The target is the probable small nuclear ribonucleoprotein G of Arabidopsis thaliana, a member of the Sm family of RNA-associated proteins.

Target sequence: MSRSGQPPDLKKYMDKKLQIKLNANRMVTGTLRGFDQFMNLVVDNTVEVNGNDKTDIGMVVIRGNSIVTVEALEPVGRSS

The binder is a nanobody (VHH), which starts as: QVQLQESGGGLVQPGGSLRLSCAASGFTIRDYIVGWFRQAPGKEREFVAASIVRSGLTNYADSVKGRFTISTDNAKNTVYLQMNSLNSGDTAVYYCAARDERDVDILRISDFYYWGQGTQVTVSS

The two are predicted to dock like this:
């Protein structure tokens, strides 16, 4: 069983469109505008996906403790 | 009771500067997301700036980036908006707003829970 590690470095995702999976199978897409060391994210042009329903929710703060995955929807640089 | 009280609005010349203040009582701003919104006549309220106070994370509307700065003073329990290089498009009623960050996993900036009464900023042209 792996131990907890450091949060991923989100610098390469700044200003990129992301797909963010949350707990309870919730999902949003949007553009990353900021983050902190707790993985709280500021996301703009955010669309909340709930089944077949997509809702524009604008600029939001997403709590780091609710995030399951973060995936870029456009090219990002390779980690060095 | 939770209260937010704005001050510092007024008439200002184009290119001028103004600093808005928002004194908070009934809660400690460090545990909150704080922000500034504005509403021009006939327009919907729009986002201006926000900060997660505990981490210092900030974000701004594109229309004000580089000109406006949100900041806080935890000792005075006060939120500020420094507005520079003002133009007629910045004329609006400005509202201070707050929401407890601890109780949500997605927080829409536009869904702030506590609001001030607003302060008028007028940029003469």
């Amino acid at each position: 069983m792996s131990r907890s590690g450091q949060p991923p470095d989100l610098k390469k995702y700044m200003d990129k469109k992301l797909q963010i999976k949350l707990n309870a199978n919730r999902m949003v897409t949007g553009t990353l505008r900021g983050f902190d060391q707790f993985m709280n994210l500021v996301v703009d042009n955010t669309v909340e996906v709930n089944g077949n329903d997509k809702t524009d929710i604008g600029m939001v703060v997403i709590r780091g403790n609710s995030i399951v995955t973060v995936e870029a929807l456009e090219p990002v640089g390779r980690s060095s | 009771q939770v209260q937010l009280q704005e001050s510092g609005g007024g008439l200002v010349q184009p290119g001028g500067s103004l600093r808005l203040s928002c004194a908070a009582s009934g809660f400690t701003i460090r545990d909150y997301i704080v922000g500034w919104f504005r509403q021009a006549p006939g327009k919907e309220r729009e986002f201006v700036a926000a900060s997660i106070v505990r981490s210092g994370l900030t974000n701004y509307a594109d229309s004000v980036k580089g000109r406006f700065t949100i900041s806080t003073d935890n000792a005075k329990n006060t939120v500020y908006l420094q507005m520079n290089s003002l133009n007629s498009g910045d004329t609006a009623v400005y509202y201070c707003a707050a929401r407890d960050e601890r109780d949500v996993d997605i927080l829409r900036i536009s869904d702030f829970y506590y609001w001030g009464q607003g302060t008028q900023v007028t940029v003469s042209s």

The site consists mostly of strands, with hydrophobic target residues such as L22, F35, V42, V60 and V61 alongside polar D36 and N40 and positively charged R26. Loops contribute F38, M59 and R63, and a helix adds S66. Numbering is sequential along each chain, rather than by an antibody scheme. All structures and binding outcomes here are computed, not measured.

Q: What comes of changing L to Q at position 57, in the binder's CDR2?

A: The starting design cannot be placed reliably on the target, so L57 has no assignable contacts. The candidate is expected to be a weaker binder and is dropped. Its placement is also uncertain, leaving no contacts to explain the difference.

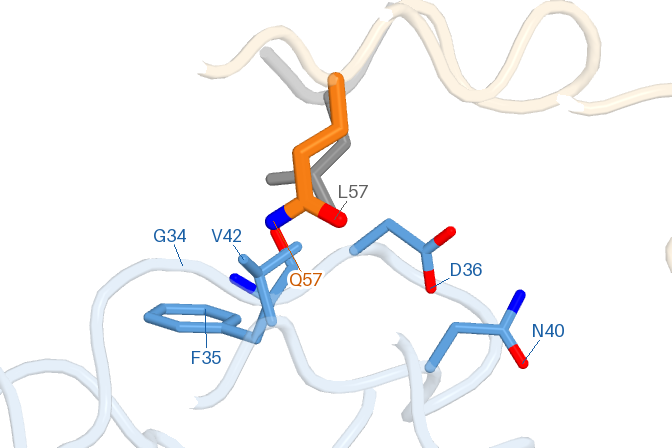
L to Q at position 57 near target G34, F35, D36, N40 and V42, with the old side chain gray, the new one orange and target residues blue. These views use one predicted model apiece and draw its polar contacts as dashes; a bond that most other predictions lack is treated as absent in the text.

Q: How does Y to K at position 113, in CDR3, compare with the starting design?

A: Y113 likewise has no assignable contacts. This candidate is expected to be a much stronger binder and becomes the best design so far. The complex now has a credible arrangement, although K113 makes no consistent contact with the target. The effect may be indirect, perhaps through the conformation of CDR3.

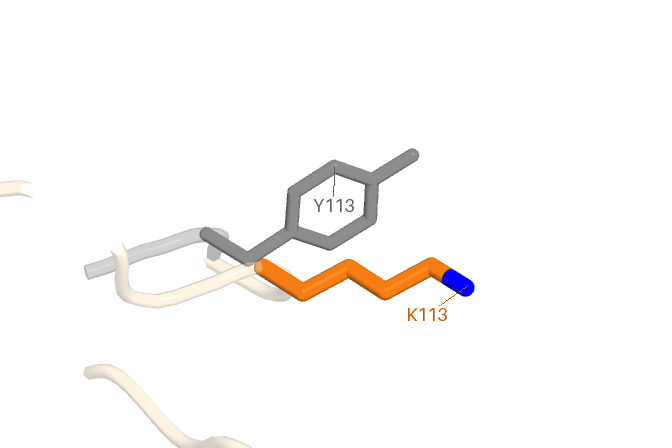
Y to K at position 113, with no target residue near enough to draw.

Q: With K113 in place, what does I to V at position 106 do?

A: In CDR3, I106 rests against target L22 and V60. Predicted binding is about the same, and isoleucine stays. Valine keeps target V60 and meets I62 instead of L22, suggesting that this hydrophobic patch accepts either branched side chain.

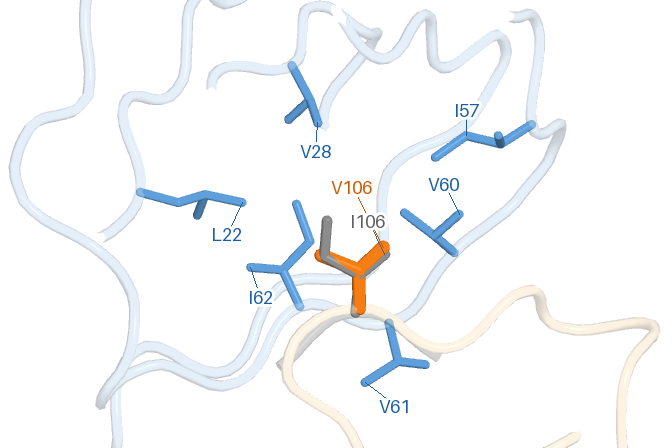
I to V at position 106, among target residues including L22, V60 and I62.

Q: What about L to Y at position 57?

A: In the best design so far, L57 lies against target G34, F35, D36, N40 and V42. With tyrosine, the nanobody is expected to be a much weaker binder, so leucine stays. The candidate has no dependable binding position, possibly because the large ring and its hydroxyl fit poorly where leucine sits.

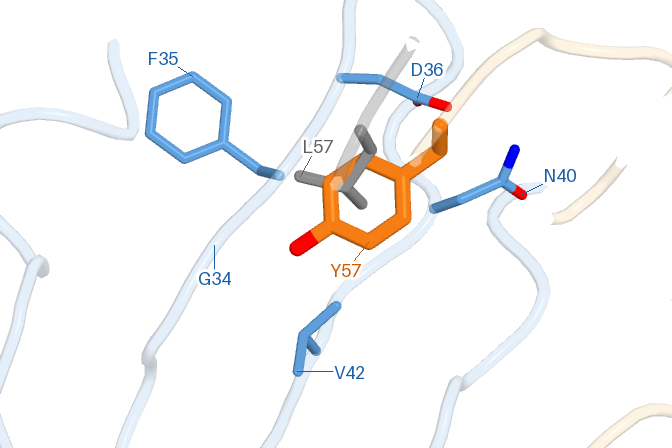
L to Y at position 57, beside target G34, F35, D36, N40 and V42.

Q: What follows from D to N at position 105, in CDR3?

A: D105 forms a salt bridge with target R26, a hydrogen bond with S66 and a backbone-to-backbone hydrogen bond with R63, while also lying against R26 and S66. A much weaker binder is expected, and the mutation is discarded. Asparagine preserves the S66 and R63 interactions but loses R26. Since it is similar in size but neutral, the negative charge is probably what matters.

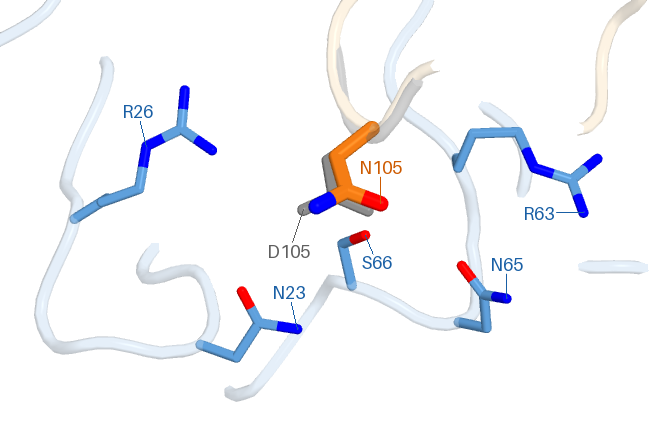
D to N at position 105, with target residues including R26, R63 and S66.

Q: How does L to E at position 57 fare?

A: L57 covers target G34 through D36, plus N40 and V42. This candidate is expected to be a far weaker binder and is set aside. It no longer settles convincingly on the target. Glutamate plausibly sacrifices nonpolar packing, and its charge may also repel target D36.

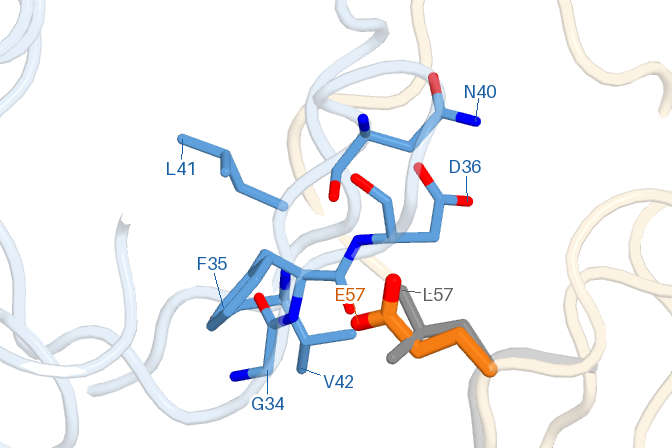
L to E at position 57, overlaid on the earlier design's pose, with target residues including F35, D36, N40 and V42.

Q: And L to H at position 57?

A: The leucine being replaced occupies that same patch around target F35 and V42. The result is expected to be a much weaker binder, so L57 remains. No reliable arrangement emerges with histidine. Taken together, glutamine, tyrosine, glutamate and histidine suggest a preference here for a nonpolar side chain of leucine's shape.

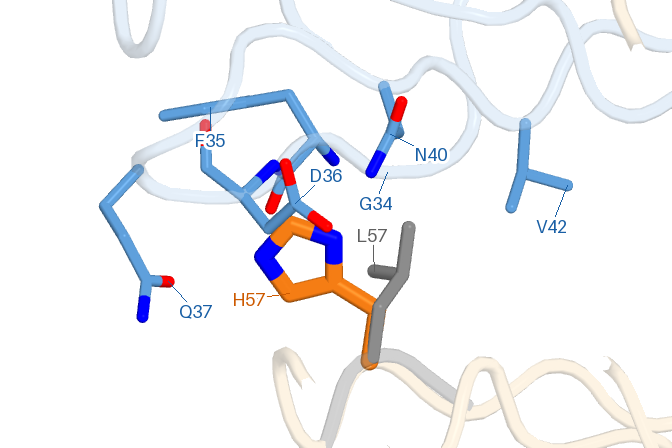
L to H at position 57, overlaid on the earlier design's pose, with target residues including F35, D36, Q37 and V42.

Q: What happens with I to H at position 52, also in CDR2?

A: I52 sits against target N40 and V61. The candidate is expected to be a weaker binder and is not kept. Histidine touches the same pair, while binder L57 gains target L41, binder L107 gains packing against V61, and binder S55 loses F38. The polar ring may shift the neighbouring loops into a less favorable fit.

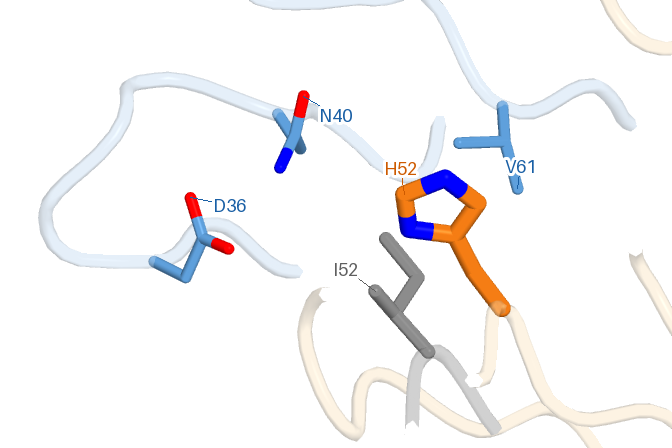
I to H at position 52, near target D36, N40 and V61.

Q: What does I to Y at position 52 bring?

A: Again the isoleucine contacts target N40 and V61. Tyrosine is expected to give a far weaker binder, and I52 stays. The nanobody's placement becomes uncertain. Both rings tried here may be awkward replacements for a branched aliphatic group, the larger one more so.

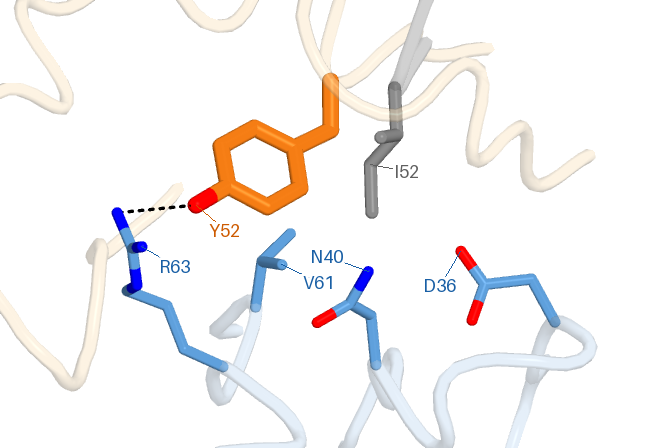
I to Y at position 52, near target D36, N40, V61 and R63.

Q: What is the effect of E to L at position 101, in CDR3?

A: E101 has a backbone hydrogen bond to target R63, but no salt bridge. The candidate is expected to be a much stronger binder and becomes the best design so far. L101 now lies against R63, which also gains a backbone hydrogen bond from binder V104 and a salt bridge with binder D105. Leucine may cushion the arginine's hydrocarbon stem, positioning its charged end for these partners.

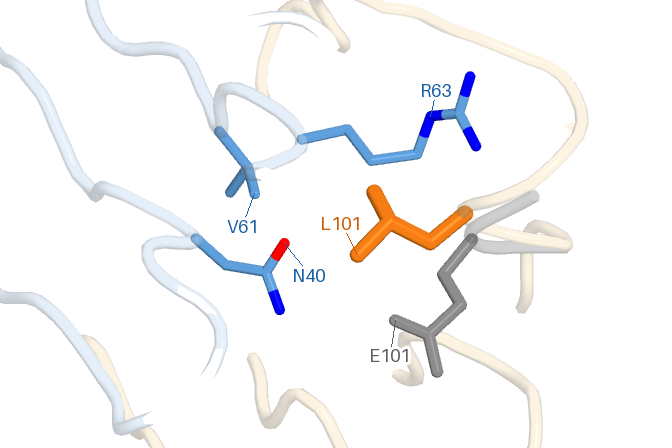
E to L at position 101, with target N40, V61 and R63.

Q: With L101 and K113 carried forward, how does R to E at position 102 do?

A: Binder R102 only grazes target R63. A weaker binder is expected, so arginine is retained. Glutamate also only brushes R63, despite their opposite charges. Binder L101 gains a backbone hydrogen bond to R63, but the V104 hydrogen bond and D105 salt bridge to it disappear, which may account for the decline.

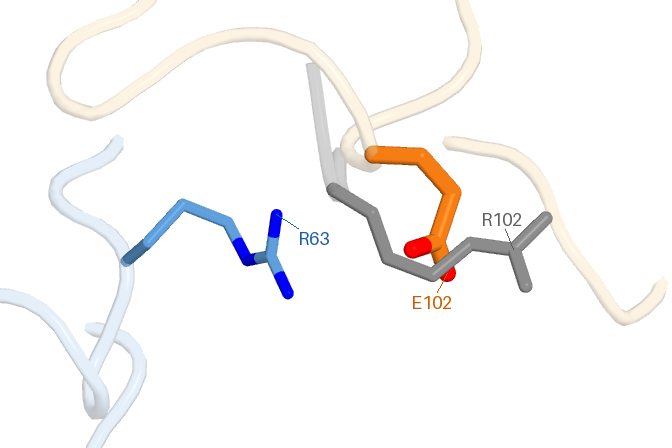
R to E at position 102, beside target R63.

Q: What about L to I at position 107, in CDR3?

A: The backbone of L107 hydrogen-bonds to that of target V61. This candidate is expected to be a weaker binder and is dropped. That bond survives, but target R63 loses its hydrogen bond with binder V104 and its salt bridge with D105. Isoleucine branches closer to the backbone, which could alter the loop's shape.

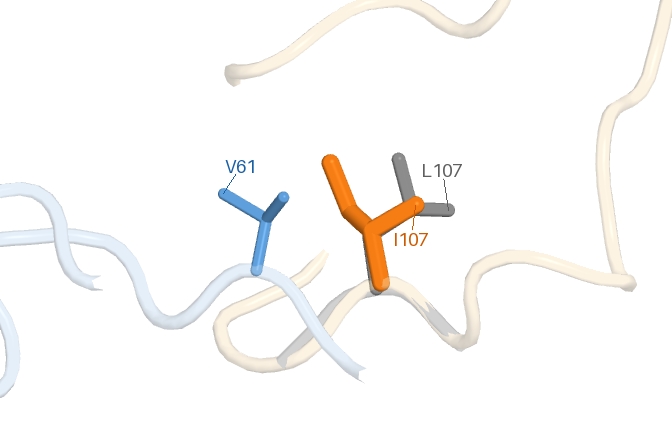
L to I at position 107, beside target V61.

Q: How does V to Q at position 104 turn out?

A: Binder V104 reaches target R63 through a backbone hydrogen bond. The candidate is expected to bind about equally well, and valine stays. Glutamine makes only glancing contact with R63, while binder R102 comes to rest against it, perhaps compensating for the lost bond.

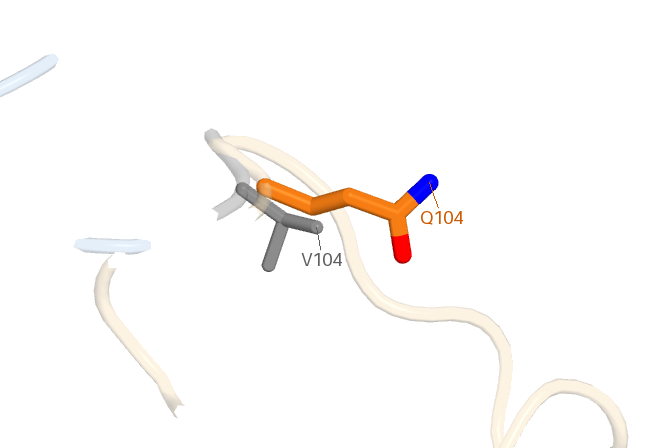
V to Q at position 104, with no target residue within drawing distance.

Q: In CDR1, what does I to V at position 33 do?

A: I33 leans on target V61. Expected binding is essentially unchanged, so isoleucine remains. The shorter valine has no lasting target contact. The V104 hydrogen bond and D105 salt bridge to target R63 vanish, as does the backbone bond between binder I109 and target M59. A new salt bridge from binder R108 to target E48 may offset this, though the contacts do not fully explain the tie.

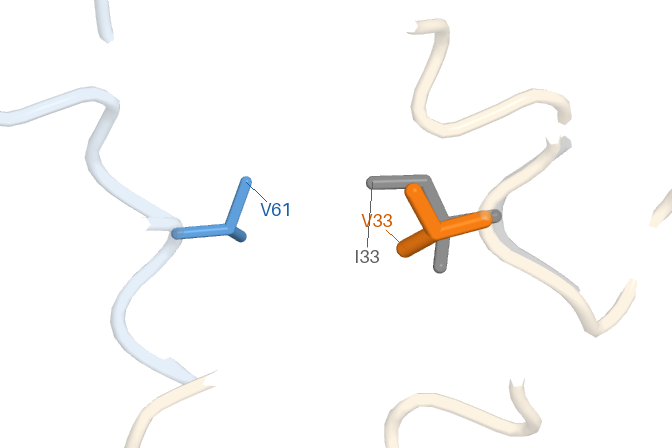
I to V at position 33, beside target V61.

Q: What comes of R to S at position 108, in CDR3?

A: R108 lies along target I57. The nanobody is expected to be a weaker binder with serine, which is not adopted. S108 merely skims target I57, M59 and V60, and binder D105 loses its packing against target R26. Serine is probably too short to replace arginine's contact surface.

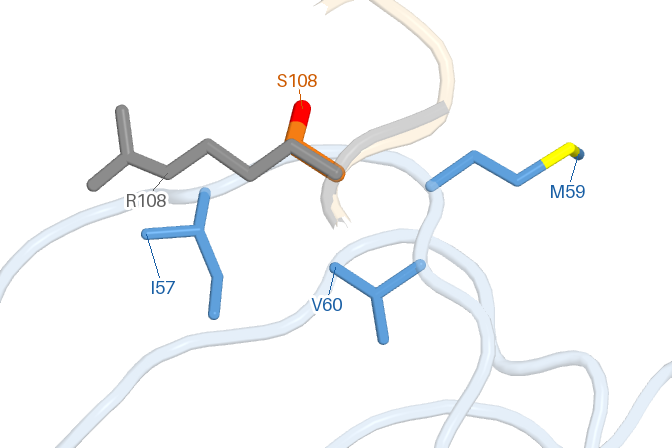
R to S at position 108, near target I57, M59 and V60.

Q: What happens with I to F at position 33?

A: Binder I33 contacts target V61. The candidate is expected to be a weaker binder, and isoleucine is kept. Phenylalanine still meets V61, so the contacts offer no explanation, though its bulk may be harder to accommodate.

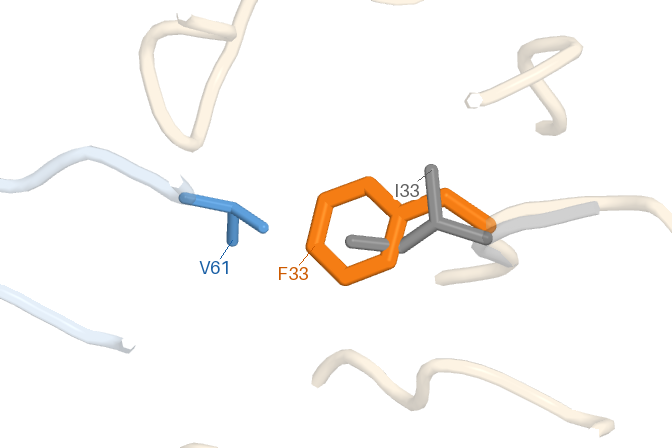
I to F at position 33, beside target V61.

Q: Which design is best overall?

A: It combines Y to K at position 113 with E to L at position 101. It is expected to be a much stronger binder than the starting design, and its interface is predicted with confidence.

Final sequence: QVQLQESGGGLVQPGGSLRLSCAASGFTIRDYIVGWFRQAPGKEREFVAASIVRSGLTNYADSVKGRFTISTDNAKNTVYLQMNSLNSGDTAVYYCAARDLRDVDILRISDFKYWGQGTQVTVSS

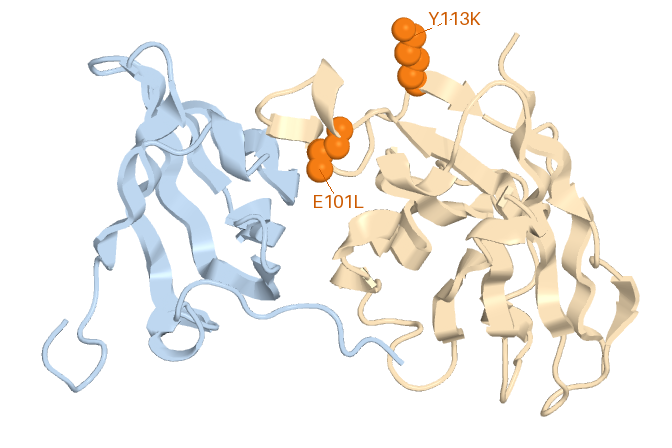
The whole final complex, with the target pale blue, the binder pale orange and side chains that differ from the start as orange spheres.

Q: What does this target want from a binder?

A: The predictions favor a CDR3 whose backbone pairs with the target's, joining binder D105, L107 and I109 to target R63, V61 and M59. They favor a negative charge at binder position 105 for target R26 and R63, leucine at 101 against R63, isoleucine or valine at 106 near V60, and a long side chain at 108 against I57. Lysine is preferred to tyrosine at 113, apparently indirectly.

In CDR2, they favor aliphatic residues: L57 on the target patch around F35 and V42, and I52 against N40. Binder R54, S55 and N59 add contacts with target F38, D36 and V42, respectively. Binder position 33 tolerates valine, and 104 tolerates glutamine.

The predictions argue against polar, charged or aromatic replacements at 57, rings at 52 or 33, neutralizing 105, glutamate at 102, isoleucine at 107 and serine at 108.